Student: How can a nanobody grip a mostly helical surface crowded with both positive and negative charges, with just a few hydrophobic side chains among them?

Tutor: That is the problem at this site on an XRE family transcriptional regulator from Eubacteriales. All structures and binding effects here are computed estimates that experiments would have to confirm.

Student: Here is the target: MTEEEKRFHEKVAGRLFEMRDAAGMTQEKLAEKAGVQSNSIHRYEVADRKIGLYTAVKVADALNTTVERLIPEEYIHKTEKTDIEREAEDVFHQLSPEEQKMLLRQMKGLLAVPA

And the starting nanobody: QVQLQESGGGLVQAGGSLRLSCAASGSSGIMLRAGWYRQAPGKLRELVAAIGKRGDTFYADSVKGRFTISRDNAKNTVYLQMNSLKAEDTAVYYCNAFVKEGGDYYSYWGQGTQVTVSS

This is the structural model for those sequences.
């Protein structure tokens, strides 16, 4: 295993740990929910075992999140978005759920879509 | 950068005890998980015990009931209390820490400390 691949799995391990910890879920509970052996979550979280794509999907589902959240940002595909599109996303994510709903209504109004 | 300094290794009689310490210095990050690994001559490095930031622990079956891992967050130090030591516990013991720094994750390793259990 290359040094780059080792670093990749170490970063995945850290992200997995934090998301599980934030969910208040034990390693055993996550393993049960993801349909993996109980010791497997532990080995992924200390980068002792590589997590395969299928298993990563099941683990992400068990955490109510996406596989993308497990991947270090430097490996995430960058979409070709304009600067205003990026800024709009950043602002939107900082709003409360109610503010998000109100903003979306205003945006739909600008489309001149019949009510 | 985090530096890990192990201490507490040495020579001990079978049935005896040792306490290993791993002090982390130079860290501005959050230690998410720390652990102890060991490597005997001619064998692969194996995980012995680990502890998360909430105090959750893991132990290899071969040491369960004999070893206790703990951490002191104020001192950024991880301890391994090793009781009822056996010849098979002879190995170089390495400290490992996963640290979150600046929004990213890093794994740090100590240089190792020798534990030798004599019959």
């Amino acid at each position: 295993m290359t040094e780059e691949e080792k670093r990749f799995h170490e970063k995945v391990a850290g992200r997995l740990f934090e998301m599980r910890d934030a969910a208040g879920m034990t390693q055993e509970k996550l393993a049960e929910k993801a349909g993996v052996q109980s010791n497997s979550i532990h080995r992924y979280e200390v980068a002792d075992r590589k997590i395969g794509l299928y298993t990563a999907v099941k683990v992400a589902d068990a955490l109510n999140t996406t596989v993308e959240r497990l991947i270090p940002e430097e490996y995430i595909h960058k979409t070709e978005k304009t600067d205003i599109e990026r800024e709009a996303e950043d602002v939107f994510h900082q709003l409360s759920p109610e503010e998000q709903k109100m903003l979306l209504r205003q945006m739909k109004g600008l489309l001149a879509v019949p009510a | 950068q985090v530096q890990l300094q192990e201490s507490g290794g040495g020579l001990v009689q079978a049935g005896g005890s040792l306490r290993l310490s791993c002090a982390a210095s130079g860290s501005s990050g959050i230690m998410l998980r720390a652990g102890w690994y060991r490597q005997a001559p001619g064998k692969l490095r194996e995980l012995v015990a680990a502890i998360g930031k909430r105090g959750d622990t893991f132990y290899a079956d071969s040491v369960k009931g004999r070893f206790t891992i703990s951490r002191d967050n104020a001192k950024n130090t991880v301890y391994l209390q090793m009781n009822s030591l056996k010849a098979e516990d002879t190995a170089v013991y390495y400290c490992n820490a996963f640290v979150k720094e600046g929004g990213d994750y890093y794994s740090y390793w100590g240089q190792g400390t020798q534990v030798t259990v004599s019959s």

Numbering runs sequentially along each chain, without an antibody scheme. Each step alters the nanobody template, the best design so far. What does F98L do in CDR3?

Tutor: Phe98 rests against the target's Ala13 and Val46. Predicted binding is essentially unchanged, so the template stays. Leucine meets target Gly14 instead, suggesting that either hydrophobic side chain can serve.

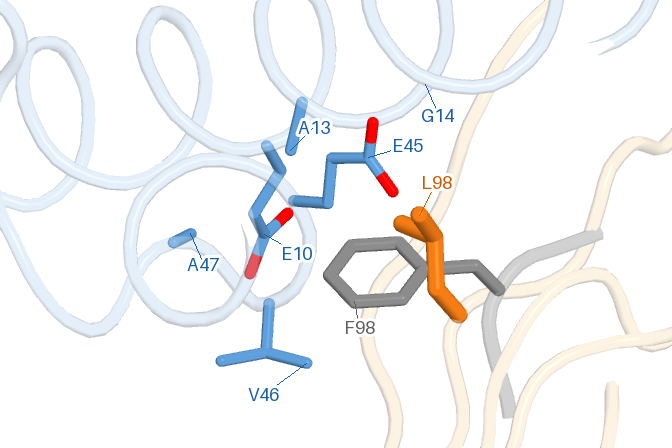
F98L near target Ala13, Gly14 and Val46, with the old side chain gray, the new one orange and target residues blue. Here and below, any dashes link polar atoms that lie close in one sampled model; the text follows the consensus of the predictions, so the two can differ.

Student: What about Y105R+Y106D, also in CDR3?

Tutor: Tyr105 lies against target Gly14 and Glu18, hydrogen-bonding to Glu18 and, through its backbone, to target Arg7. Tyr106 also leans on Arg7. The pair is predicted to weaken binding, and no reliable pose emerges. Charges may be poor replacements for ring packing, though neither substitution is isolated.

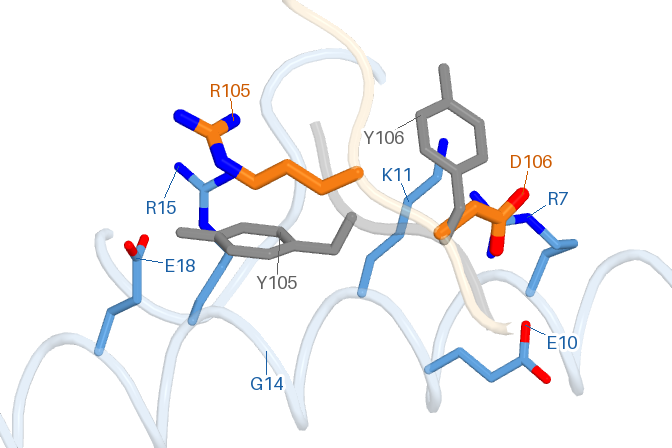
Y105R+Y106D overlaid on the template's pose, near target Arg7, Gly14 and Glu18.

Student: And S107G, next along the loop?

Tutor: Ser107 sits against target Glu10. Glycine is predicted to weaken binding, leaving the pose uncertain. It may both lose that contact and loosen the loop.

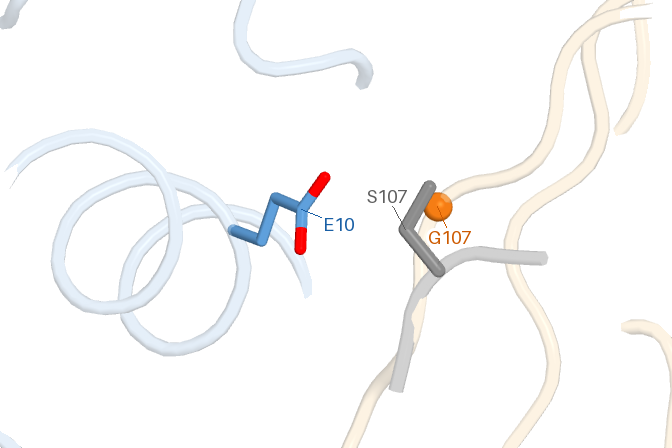
S107G beside target Glu10.

Student: Suppose we combine F58W+F98L?

Tutor: Phe58, in CDR2, has no consistent target contact, while Phe98 touches Ala13 and Val46. This combination is predicted to strengthen binding and becomes the template. Trp58 reaches target Glu28 and Asn39, and Leu98 nestles against Ala13, Glu45 and Val46. Since F98L alone was neutral, the larger ring at 58 probably helps, although the two may cooperate.

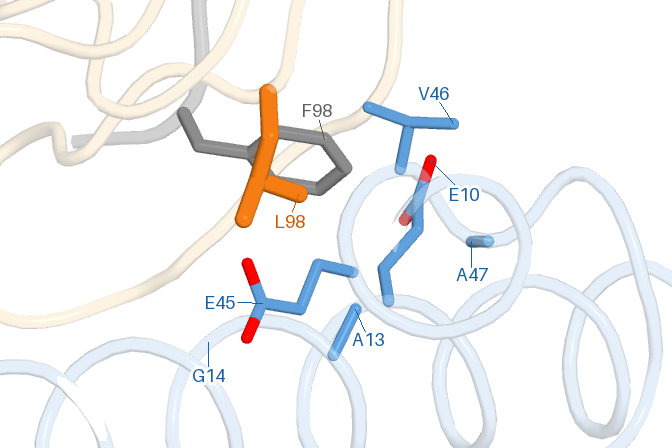
F98L from this pair, near target Ala13, Glu45 and Val46.

Student: How does Y105P fare?

Tutor: Tyr105 holds target Glu18 with its side chain and Arg7 with its backbone. Proline is predicted to weaken binding sharply, with no dependable pose. It lacks the aromatic ring, hydroxyl and backbone NH, and restricts the loop's shape, any of which could matter.

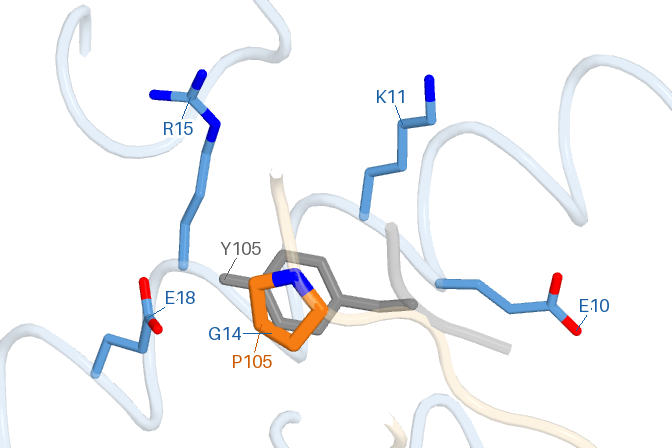
Y105P near target Gly14 and Glu18.

Student: What happens with L98A?

Tutor: Leu98 contacts the target's Ala13, Glu45 and Val46. Alanine is predicted to weaken binding greatly, and the pose becomes unclear. A methyl group probably cannot fill the space that leucine or phenylalanine occupies.

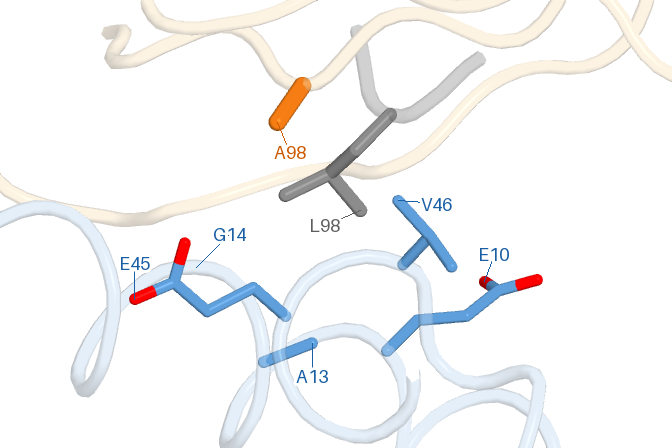
L98A near target Ala13, Glu45 and Val46.

Student: And L32A+Y105K?

Tutor: Leu32, in CDR1, rests on target Phe17, and Tyr105 spans Gly14 and Glu18. Together these substitutions are predicted to weaken binding severely, giving no trustworthy pose. Lysine could in principle pair with Glu18, but lost packing at either position may outweigh that.

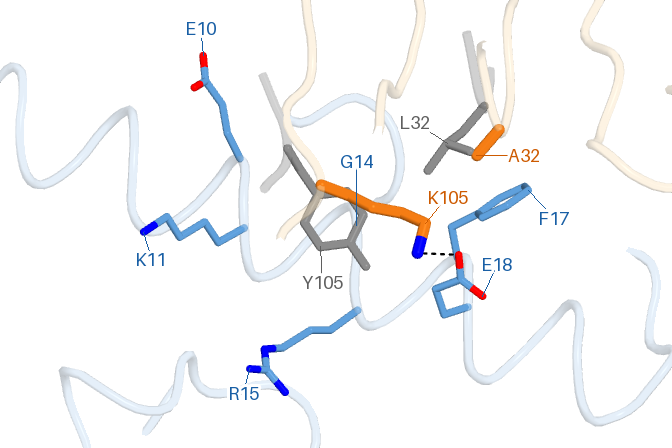
L32A+Y105K near target Gly14, Phe17 and Glu18.

Student: What does K100R do?

Tutor: Lys100, in CDR3, forms a salt bridge with target Glu18. Predicted binding hardly moves, so lysine stays. Arginine keeps the bridge, suggesting either positive group suffices. Elsewhere, nanobody Arg33 and Arg54 settle against target Gln27 and Asp21, respectively, without evident benefit.

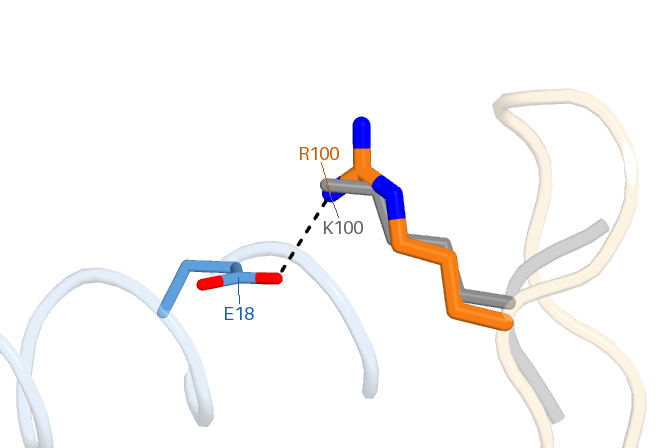
K100R beside target Glu18.

Student: Then E101I?

Tutor: Glu101, in CDR3, makes no lasting contact with the target. Isoleucine is predicted to strengthen binding and joins the template. It makes no lasting contact either. The same Arg33 and Arg54 packing appears as in the neutral K100R step, so the contacts do not explain this gain.

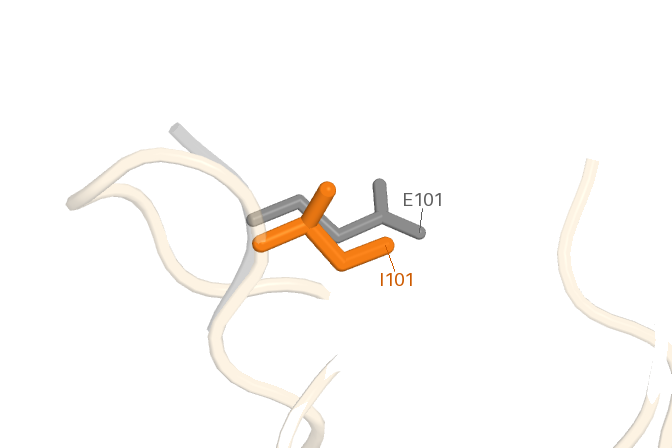
E101I, with no target residue close enough to draw.

Student: What about W58N?

Tutor: In the current template, Trp58 covers target Ser38 and Asn39 and hydrogen-bonds to Ser38. Asparagine is predicted to weaken binding. It hydrogen-bonds to target Gln27, but nanobody Arg33 stops packing there, and Leu98 leaves target Glu45. A small polar group apparently cannot replace the broad indole surface.

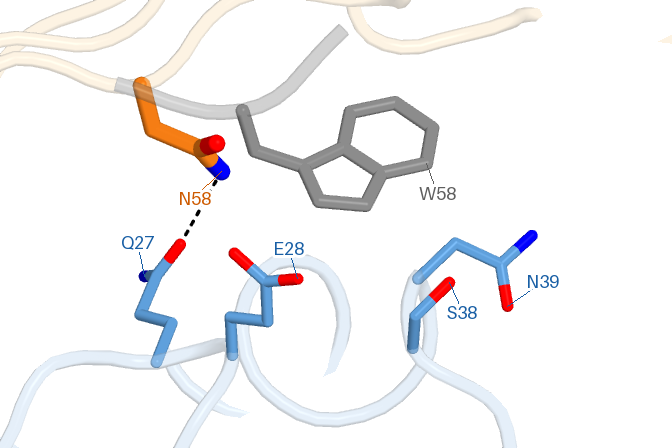
W58N near target Gln27, Ser38 and Asn39.

Student: How about Y106K?

Tutor: Tyr106 lies along target Arg7. The substitution is predicted to weaken binding. Lysine only grazes Arg7 and Glu10 on the target. An aromatic face probably suits arginine better than another positive charge does.

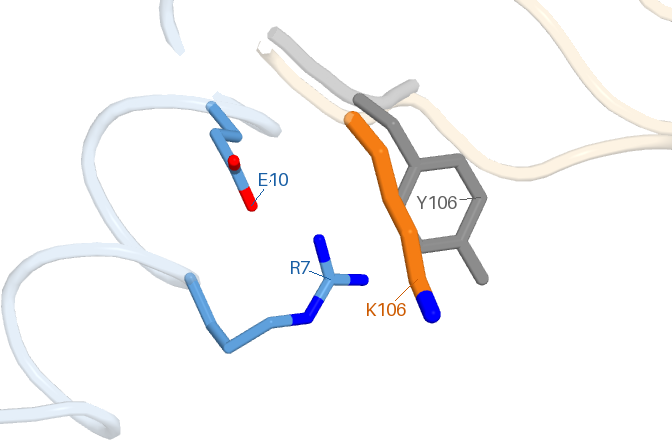
Y106K near target Arg7 and Glu10.

Student: And L32F+L98Y together?

Tutor: Leu32 touches target Phe17, and Leu98 touches Ala13, Glu45 and Val46. This pair is predicted to weaken binding drastically, with no credible pose. Phenylalanine was tolerated at 98, so tyrosine's hydroxyl may fit poorly, but the ring at 32 could also be responsible.

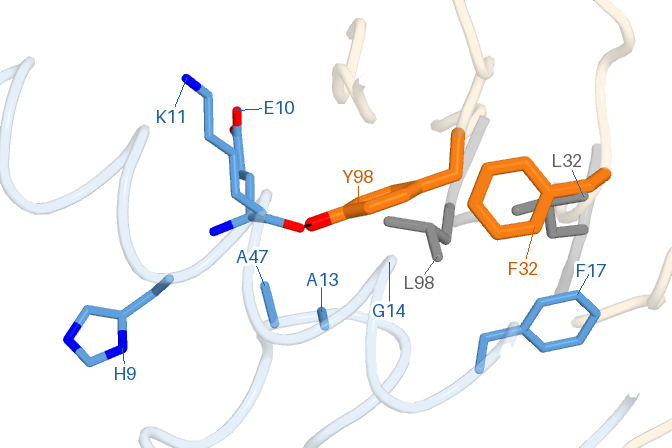
L32F+L98Y near target Ala13, Gly14 and Phe17.

Student: What does L98N give?

Tutor: Leu98 occupies that same patch around target Ala13 and Val46. Asparagine is predicted to weaken binding by a wide margin, and the placement is unresolved. Its size is close to leucine's, so its polarity is the likely problem.

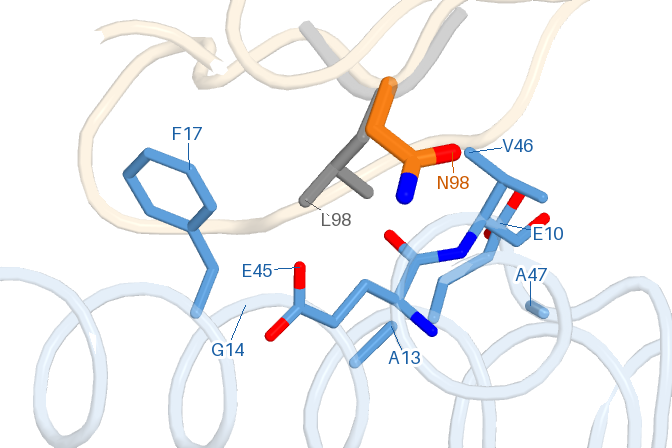
L98N overlaid on the template's pose, near target Ala13, Glu45 and Val46.

Student: What about D104Y in CDR3?

Tutor: Asp104 makes a salt bridge with target Arg7. Tyrosine is predicted to weaken binding. It finds no stable contact, and nanobody Tyr105 loses its backbone hydrogen bond to Arg7. The bridge may help position this stretch of loop.

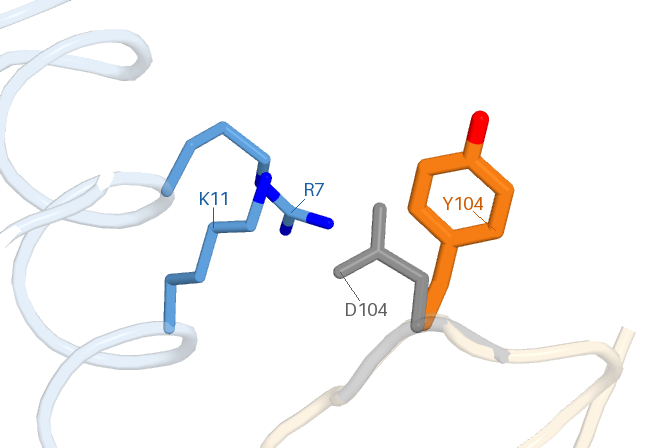
D104Y near target Arg7 and Lys11.

Student: And R33P in CDR1?

Tutor: Arg33 packs against target Phe17 and Gln27, hydrogen-bonds to Gln27 and His42, and sits near the target's like-charged Arg20. Proline is predicted to strengthen binding substantially, making this the new template. Pro33 rests on target Phe17 and Glu45. Nanobody Leu47 gains target Asn39, nanobody Asp56 gains target Thr26, and Arg54 trades packing on Asp21 for a hydrogen bond to its backbone. Relief from repulsion may outweigh arginine's lost hydrogen bonds, and a stiffer loop could help too.

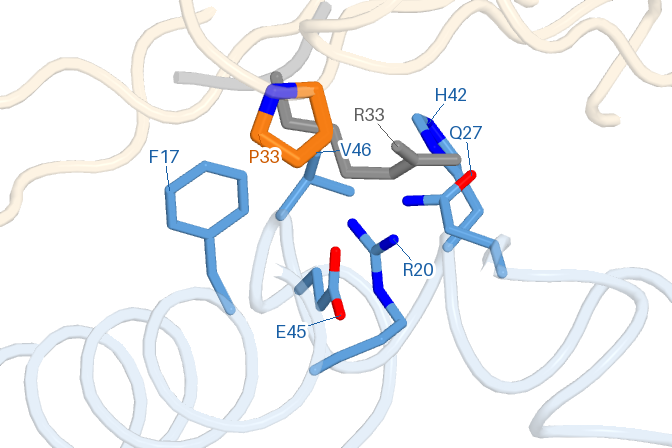
R33P near target Phe17, Arg20, His42 and Glu45.

Student: How does L98K do?

Tutor: Leu98 now contacts target Ala13 and Glu45. Lysine is predicted to weaken binding heavily, and no convincing pose remains. Even with glutamate nearby, burying a charge here probably costs too much.

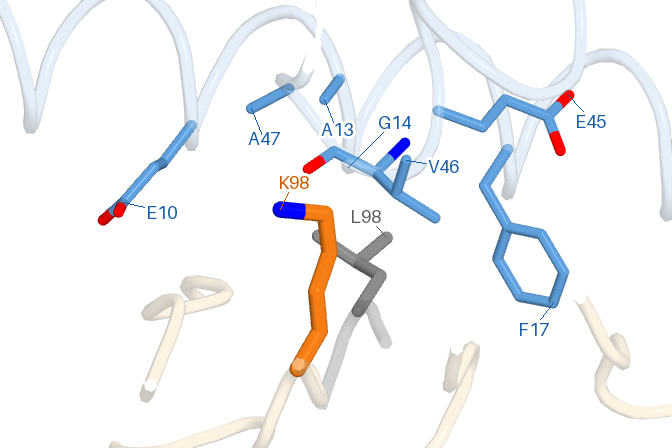
L98K near target Ala13, Glu45 and Val46.

Student: And L32F+D104L?

Tutor: Leu32 leans on target Phe17, while Asp104 pairs with Arg7. The combination is predicted to weaken binding, so the template stands. Phe32 still meets Phe17, but Leu104 merely brushes Arg7. Nanobody Pro33, Lys53 and Tyr105 gain contacts with target His42, Asp21 and Phe17, respectively. The lost salt bridge is a plausible cause, as with D104Y, but L32F is never assessed alone.

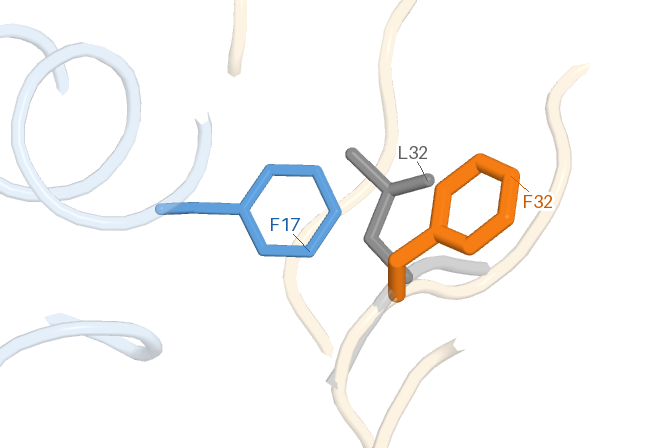
L32F from this pair, beside target Phe17.

Student: Which design is best overall?

Tutor: It carries R33P+F58W+F98L+E101I, has a confidently modelled interface, and is predicted to bind far more strongly than the start: QVQLQESGGGLVQAGGSLRLSCAASGSSGIMLPAGWYRQAPGKLRELVAAIGKRGDTWYADSVKGRFTISRDNAKNTVYLQMNSLKAEDTAVYYCNALVKIGGDYYSYWGQGTQVTVSS

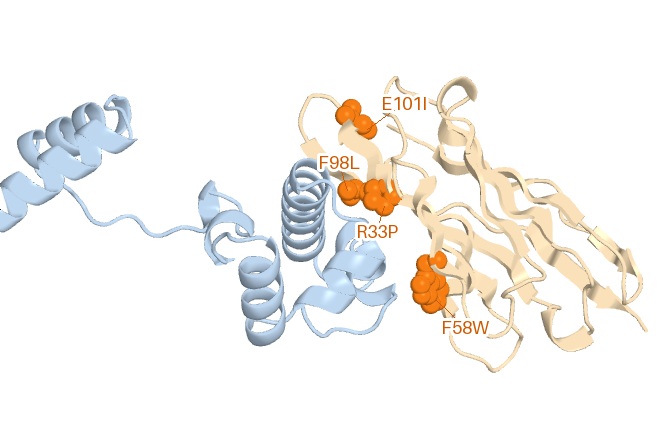
The whole final complex, with the target pale blue, the nanobody pale orange and side chains that differ from the start as orange spheres.

Student: So what does this target want from a binder?

Tutor: The predictions favor hydrophobic packing flanked by matched charges. Nanobody position 98 suits leucine or phenylalanine against target Ala13. Leu32 and Pro33 cover target Phe17, and Trp58 spreads over Ser38 and Asn39. In CDR3, they favor a positive residue at 100 for target Glu18, aspartate at 104 for Arg7, tyrosines at 105 and 106, and serine at 107 against Glu10. Ile101 is preferred for unclear reasons. They disfavor tiny, polar or charged side chains at 98, asparagine at 58, glycine at 107, losing either tyrosine or the Asp104 bridge, and arginine at 33, beside the target's Arg20.